Mutating a minibinder against a bacterial polar amino acid ABC transporter

The target, a bacterial polar amino acid ABC transporter or one domain of it: MCTLLILLFSSSTSYANAKKTISIAVNLGAPWAYYDQKKGITGIDVKIIDRVFTELGYQTEFHLLAYNRLMGQFNHGKYDMASPAAFTFKSGTLTDTYLPFEDVAISLTKQSLKINKIDDLIGKRVIAYQHAKSVLGNEFTHIVEQTSYEEMGLREVQIKLLVNNRVDVVIGERRVLQFLMNKLFPNEHITIHQIFPVVNYGSVIRESELAKKFNQELRKLKKSGEYDEILKSWKD

The starting binder, 80 residues long: MTVEETKAFFKKQFGVTLSDLEAKFIVSAYKDNIADEEPDTDDEILLFKVDIAAPAVKANGGKATDEAWDELEEMVRKNR

The two are predicted to dock like this:
């Protein structure tokens, strides 16, 4: 009788709930997702995701990937989440949008170029990221055929060509181009020509219930003003 | 590639001493982007060089010769 009561009392166990880990593939590209020597893996996308999942009680594990690898690995079952969701996926749930990607044209301010619309690129020396014609559509494609036009993957080279007056205009994502200019040529001034629409992206989360919770916390982050602070006040 | 091998390689080829955290990140990025049998890895090797390795070299005050970059590419392909 007494030994049985002791065993029943001692069978009361307290489980420490381990934090769940979520694995997230993010597309490598400063200032959205990158490695910083002081901060480690960081960036606008990283911080927004980390804030949301921290509030949901998760420990985040970020993986910085080239985009083609991100697409392939996620579609083959790796990672709980992939960002941005700008690809076809077999399974998973698209989140609400929170990544306002804005392709722009930039020029050196001292060149005093007037670029108010895509047509104003005619006659210019233009360089862009790879596949920009496919991304930016038929109007852009048609107009850049009337330019000295090149696409390349090396963003630092594009910036160096601009600063060395070998091209007139660089096409790329606003924050990426500004980050590179500030890093490589902090004393040069650029003019940002907003001739393309903002395209808003979300992420893909494998489990639909988690995607719903993500969206709920994302809405709270936007309502509190913390989302805007991260997005609008990002410093490297 | 191990953290220790990575640190030794960067010291030898670029003259830089990586922290443990930097070396762990580089090893993780290698595993995530390179450690694959797929033949279509040239863009991924370029990304590794430009967006991962070169920033680490620059942040530690190193400079890279073309020979050092060739050695990195050879090591990366060899350890796949």
């Amino acid at each position: 009788m007494c030994t049985l009561l002791i065993l029943l009392f001692s069978s009361s166990t307290s489980y420490a709930n381990a934090k769940k880990t979520i694995s997230i593939a993010v597309n490598l590209g400063a200032p959205w997702a990158y490695y910083d020597q002081k901060k480690g893996i960081t960036g606008i996308d990283v911080k927004i995701i980390d804030r949301v999942f921290t509030e949901l009680g998760y420990q985040t594990e970020f993986h910085l990937l080239a985009y083609n690898r991100l697409m392939g690995q996620f579609n083959h079952g790796k990672y709980d989440m992939a960002s941005p969701a700008a690809f076809t996926f077999k399974s998973g749930t698209l989140t609400d949008t929170y990544l306002p990607f804005e392709d722009v044209a930039i020029s050196l301010t001292k060149q005093s170029l007037k670029i108010n619309k895509i047509d104003d690129l005619i006659g210019k020396r233009v360089i862009a990221y790879q596949h920009a014609k496919s991304v930016l559509g038929n109007e852009f494609t048609h107009i850049v055929e009337q330019t000295s036009y090149e696409e390349m993957g090396l963003r630092e080279v594009q910036i160096k060509l601009l600063v060395n007056n070998r091209v007139d205009v660089v096409i790329g994502e606003r924050r990426v181009l500004q980050f590179l200019m500030n890093k490589l040529f902090p004393n040069e001034h650029i003019t940002i020509h907003q001739i393309f629409p903002v395209v808003n992206y979300g992420s893909v989360i494998r489990e639909s219930e988690l995607a719903k919770k993500f969206n709920q916390e994302l809405r709270k982050l936007k309502k509190s003003g913390e989302y805007d602070e991260i997005l609008k006040s990002w410093k490297d | 590639m191990t953290v220790e091998e990575t640190k030794a390689f960067f010291k030898k080829q670029f003259g830089v001493t990586l922290s443990d955290l930097e070396a762990k990140f580089i090893v993780s990025a290698y595993k995530d982007n390179i450690a694959d049998e797929e033949p279509d890895t040239d863009d991924e090797i370029l990304l590794f060089k430009v967006d991962i390795a070169a920033p680490a070299v620059k942040a530690n005050g190193g400079k890279a010769t073309d020979e050092a970059w060739d050695e990195l590419e050879e090591m990366v392909r060899k350890n796949r």

The site on the target includes a loop carrying Y35 and Q37, a strand from H63 to L65, a helix bearing the positively charged R69, and the nonpolar loop residues L28, A66 and L154. The binder meets it mainly with its second and third helices and the loop between them. All structures and outcomes here come from computation, not experiment. Each variant is made from the baseline, the best design so far, and compared with it.

Does N to T at position 60 make this binder stickier to the target? Prediction: no, less sticky. The asparagine, in the binder's third helix, hydrogen-bonds to target Q37. Threonine is shorter and may not reach, but the variant has no reliable modelled pose to check this against.

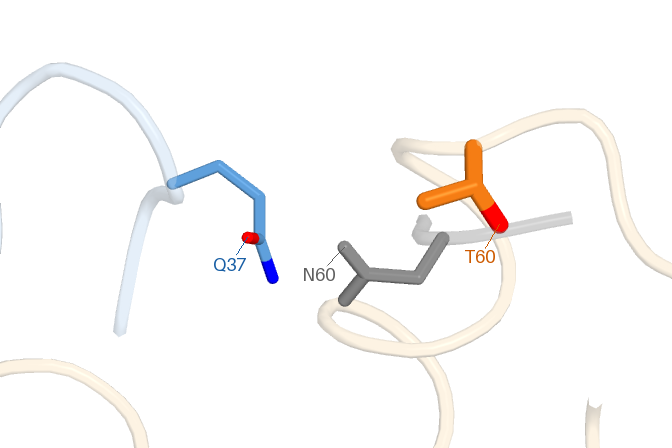
N to T at position 60 beside target Q37, with the old side chain gray, the new one orange and target residues blue. Each close-up shows one of several predicted models, with close polar atoms joined by dashes; some don't hold up in repeat predictions, and the text doesn't count them.

How would N to M at position 60 change the interaction? Prediction: it would weaken it greatly. Again the binder cannot be placed with confidence. Methionine has length but, like threonine, lacks an amide, which suggests that this group matters in the starting design.

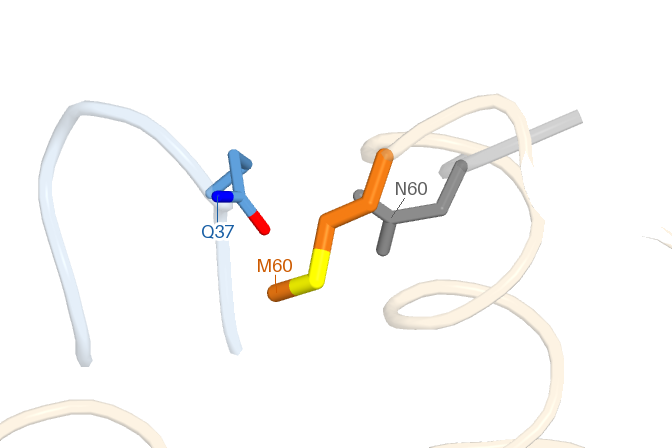
N to M at position 60, with target Q37.

Would one expect the variant with F to N at position 25 to bind less well than the baseline? Prediction: no, better binding is expected. In the binder's second helix, phenylalanine rests against target Y35, I41 and L64, while asparagine keeps only Y35. Binder L21 now meets target K38 and G40, and binder A29 meets target Y35. Binder E22 leaves that tyrosine, and both it and binder N60 lose hydrogen bonds to target Q37. The smaller side chain may let the helix settle more comfortably. This variant becomes the baseline.

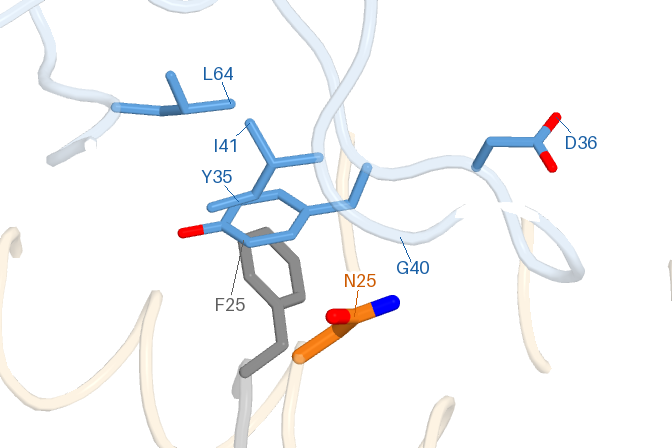
F to N at position 25, with target Y35, I41 and L64.

I need a binder at least as good as the baseline. Does P to V at position 55 clear that bar? Prediction: no, it falls far short. This third-helix proline only grazes target Q37 and K183, and the valine variant has no dependable pose. Proline's constrained backbone may help shape the helix.

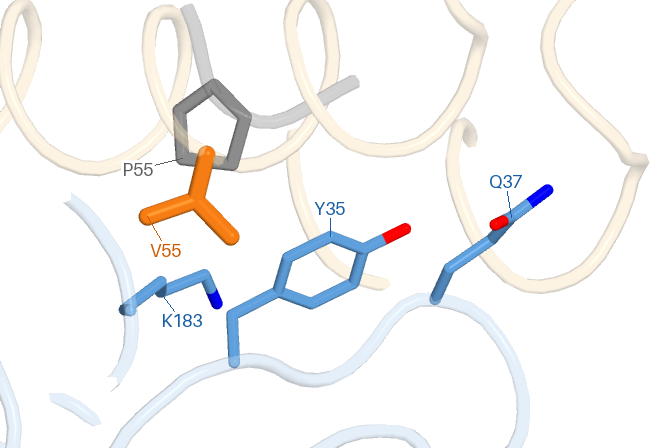
P to V at position 55, with target Y35, Q37 and K183.

How would you describe the impact of E to Y at position 37 on binding? Prediction: negative, most likely. The glutamate, in the binder's loop, lies against target R69. Tyrosine keeps that contact and adds target Q73, but giving up a negative charge beside arginine may cost more than this gains.

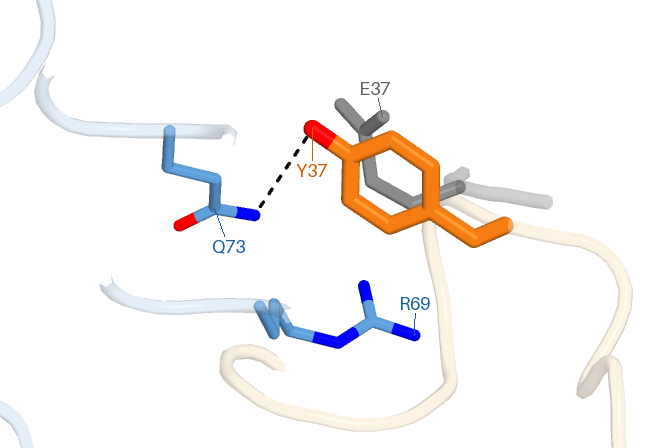
E to Y at position 37, with target R69 and Q73.

Do N to S at position 25 and D to E at position 32 together make the binder stickier? Prediction: no, far less sticky. In the baseline's second helix, N25 touches target Y35, while D32 hydrogen-bonds to target H63 and rests against it and target L65. No trustworthy pose emerges for the variant, and the two mutations' effects cannot be separated.

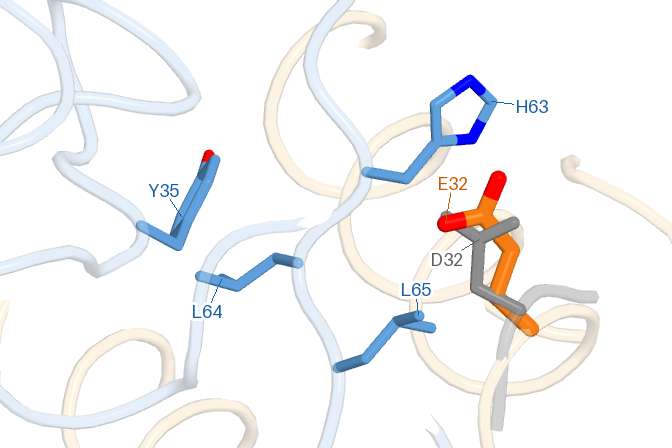
D to E at position 32, with target H63, L64 and L65.

How would D to P at position 32 change the interaction? Prediction: it would weaken it greatly. Proline cannot replace aspartate's side-chain hydrogen bond to target H63, and it tends to disrupt helices. Either could contribute, though the variant's pose is uncertain.

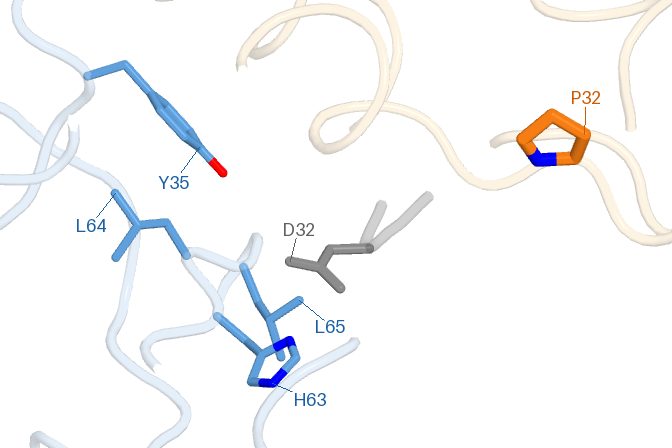
D to P at position 32, overlaid on the baseline's pose, with target H63, L64 and L65.

Would one expect the variant with D to Y at position 32 to bind less well than the baseline? Prediction: yes, much weaker binding is expected. This variant also lacks a reliable pose. The space by target H63 and L65 seems to suit a short, acidic side chain better than a bulky ring.

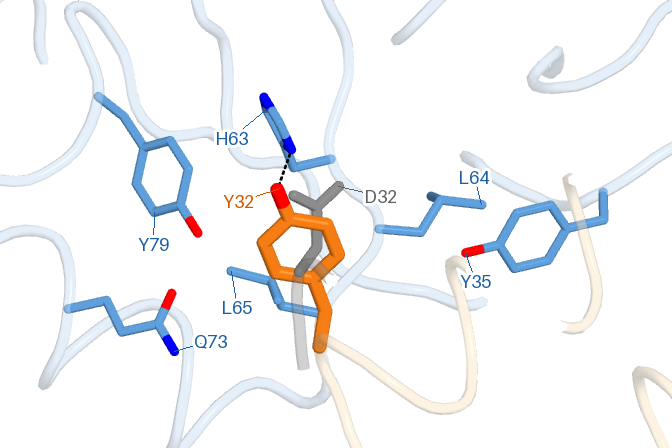
D to Y at position 32, with target H63, L65, Q73 and Y79.

Does a variant with A to F at position 29 and D to I at position 40 at least match the baseline? Prediction: yes, and it surpasses it. Alanine, in the second helix, touches target Y35. Phenylalanine keeps this contact, adds a backbone hydrogen bond there and reaches target L28, plausibly covering more nonpolar surface. In the binder's loop, aspartate has no steady partner, while isoleucine brushes target R69. The backbone of binder P39 also gains a hydrogen bond to that arginine. Neither mutation can take sole credit, and both enter the baseline.

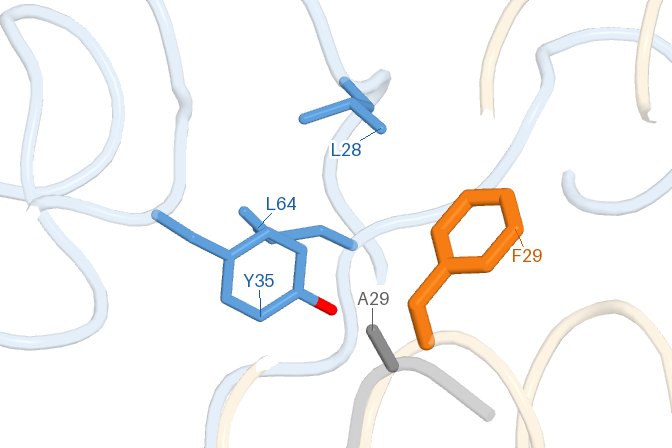
A to F at position 29, with target L28, Y35 and L64.

How would you describe the impact of I to F at position 34 on binding? Prediction: strongly positive, most likely. This second-helix isoleucine has no consistent target contact, and phenylalanine only skims target R69. Binder N25 and F29 even lose hydrogen bonds, so the contacts do not explain the gain. The ring may steady the binder's own fold. The mutation is carried forward.

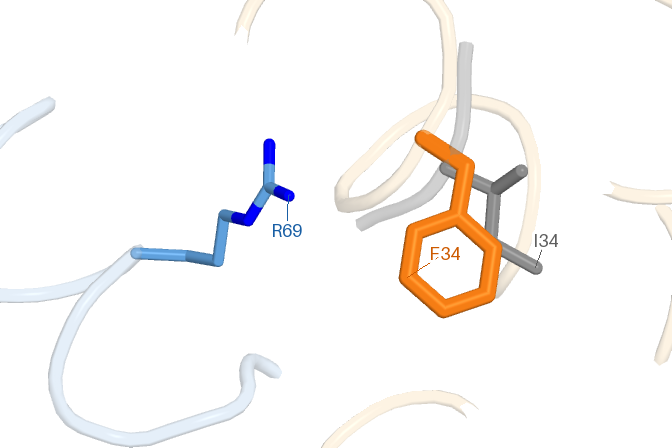
I to F at position 34, with target R69.

Do L to Y at position 21 and D to T at position 43 make the binder stickier? Prediction: no, far less sticky. In the second helix, tyrosine keeps leucine's contacts with target K38 and G40 and adds hydrogen bonds to the target backbone at K39 and G40. In the third helix, aspartate grazes target Q130 and H131, and threonine only the first. These contacts do not account for so large a drop, and either mutation could be responsible.

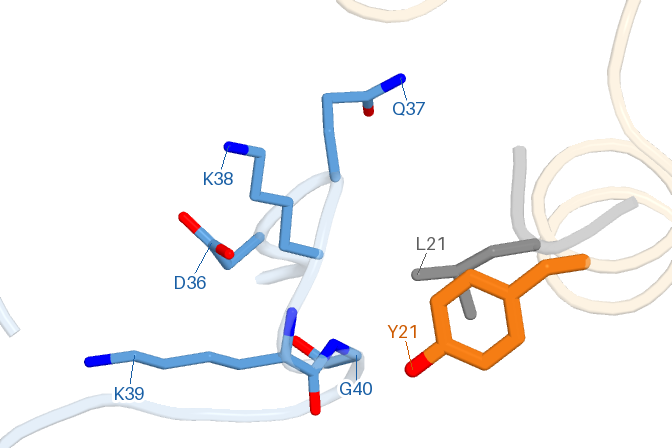
L to Y at position 21, with target K38, K39 and G40.

How would E to I at position 22 change the interaction? Prediction: it likely wouldn't change it. Both side chains lean on target Q37 from the second helix, suggesting that charge matters little here. Added contacts elsewhere, with target L64 and R69, bring no clear benefit, and the baseline keeps glutamate.

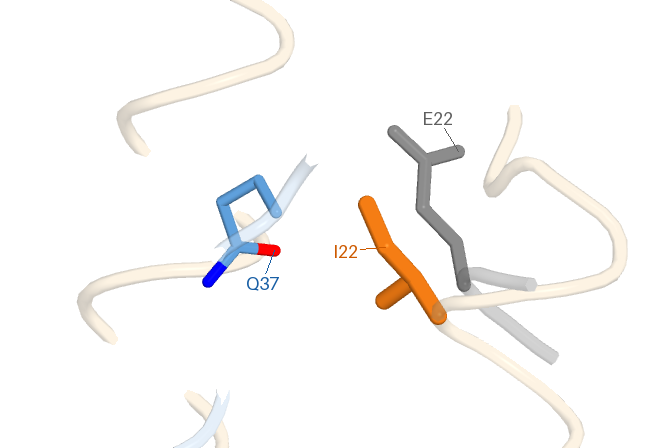
E to I at position 22, with target Q37.

Would one expect the variant with N to I at position 25 to bind less well than the baseline? Prediction: yes, weaker binding is expected. Isoleucine keeps target Y35 and adds target I41, but binder L21 loses target K38 and G40, and binder F29 loses target Y35. As with phenylalanine earlier, a bulky nonpolar residue here may hold its neighbours away from the target.

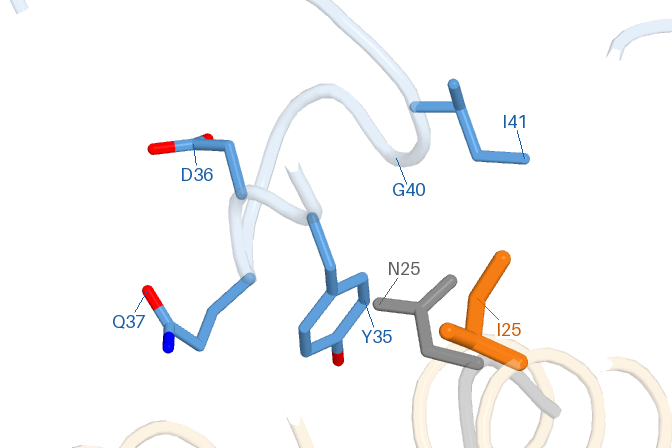
N to I at position 25, with target Y35, G40 and I41.

I need to match or beat the baseline. Do E to Y at position 38 and P to Y at position 39 clear that bar? Prediction: no, the pair falls far short. In the binder's loop, position 38 loses its faint contact with target R69, while position 39 keeps its backbone hydrogen bond. The pose shifts, breaking binder D36's salt bridge to that arginine and parting binder F29 from target Y35. Together the mutations may reshape the loop, besides removing a negative charge.

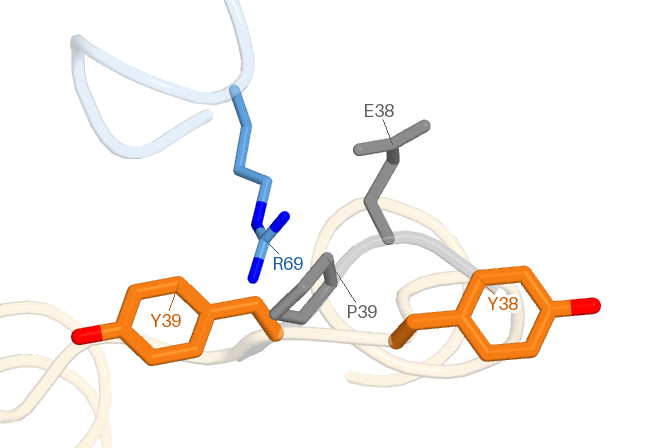
E to Y at position 38 and P to Y at position 39, with target R69.

How would you describe the impact of P to Y at position 55 on binding? Prediction: strongly negative, most likely. Proline hardly reaches target Q37, whereas tyrosine lies against target K183, so lost contact is an unlikely cause. Since valine also fares badly, a structural role for proline is plausible.

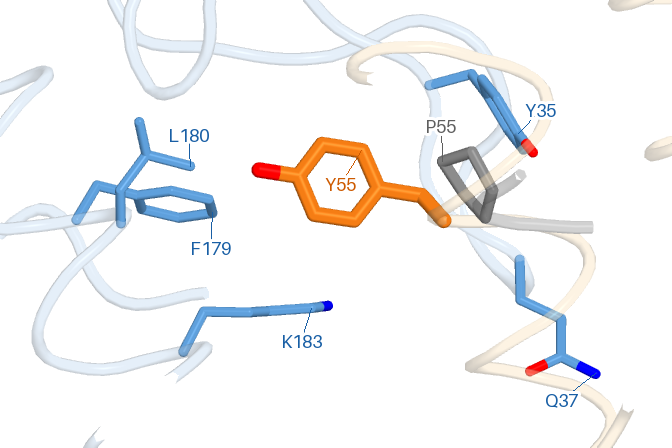
P to Y at position 55, with target Q37, F179, L180 and K183.

Does L to I at position 47 make the binder stickier? Prediction: no, about equally sticky. Leucine, in the third helix, sits against target L28 and A66. Isoleucine touches both only lightly, but its similar size and nonpolar character may suffice. The baseline keeps leucine.

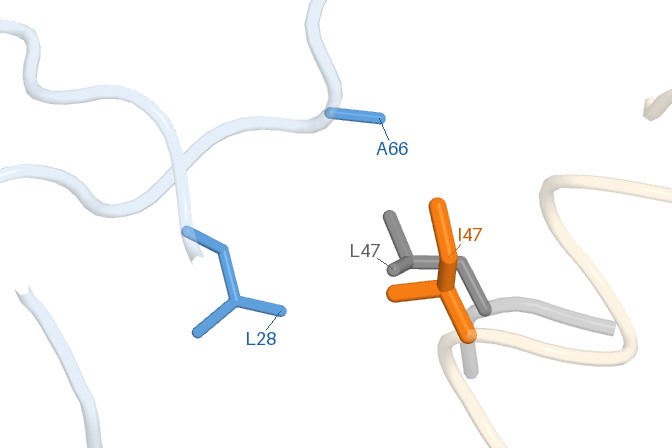
L to I at position 47, with target L28 and A66.

The best design overall carries F to N at position 25, A to F at position 29, I to F at position 34 and D to I at position 40. It is predicted to bind far better than the start, with a confidently modelled interface.

Its sequence: MTVEETKAFFKKQFGVTLSDLEAKNIVSFYKDNFADEEPITDDEILLFKVDIAAPAVKANGGKATDEAWDELEEMVRKNR

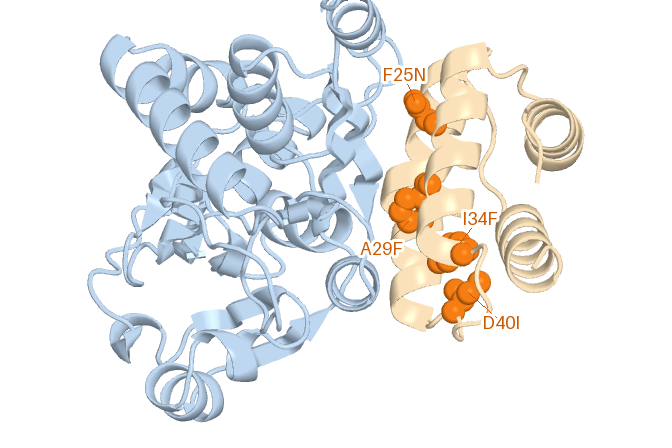
The whole final complex, with the target pale blue, the binder pale orange and side chains that differ from the start as orange spheres.

Against this target, the predictions favor a second helix with a small, polar N25 beside target Y35, a short, acidic D32 at target H63, and N33 hydrogen-bonding to the target backbone at L64 and A66. An aromatic binder F29 over target L28 and Y35 is favored too, though it is tested only with binder I40. Target R69 is met by the binder's acidic D36 and E44 and its backbone at P39. From the third helix, nonpolar L46 and V50 cover target L154, binder L47 covers target L28 and A66, and binder D51 forms a salt bridge with target R155.

The predictions also favor binder F34 and P55, despite their slight contacts, and N60 over threonine or methionine. They tolerate isoleucine at binder positions 22 and 47. They disfavor bulky nonpolar residues at position 25, proline or tyrosine at 32, and loop tyrosines at 37 or at 38 and 39 together.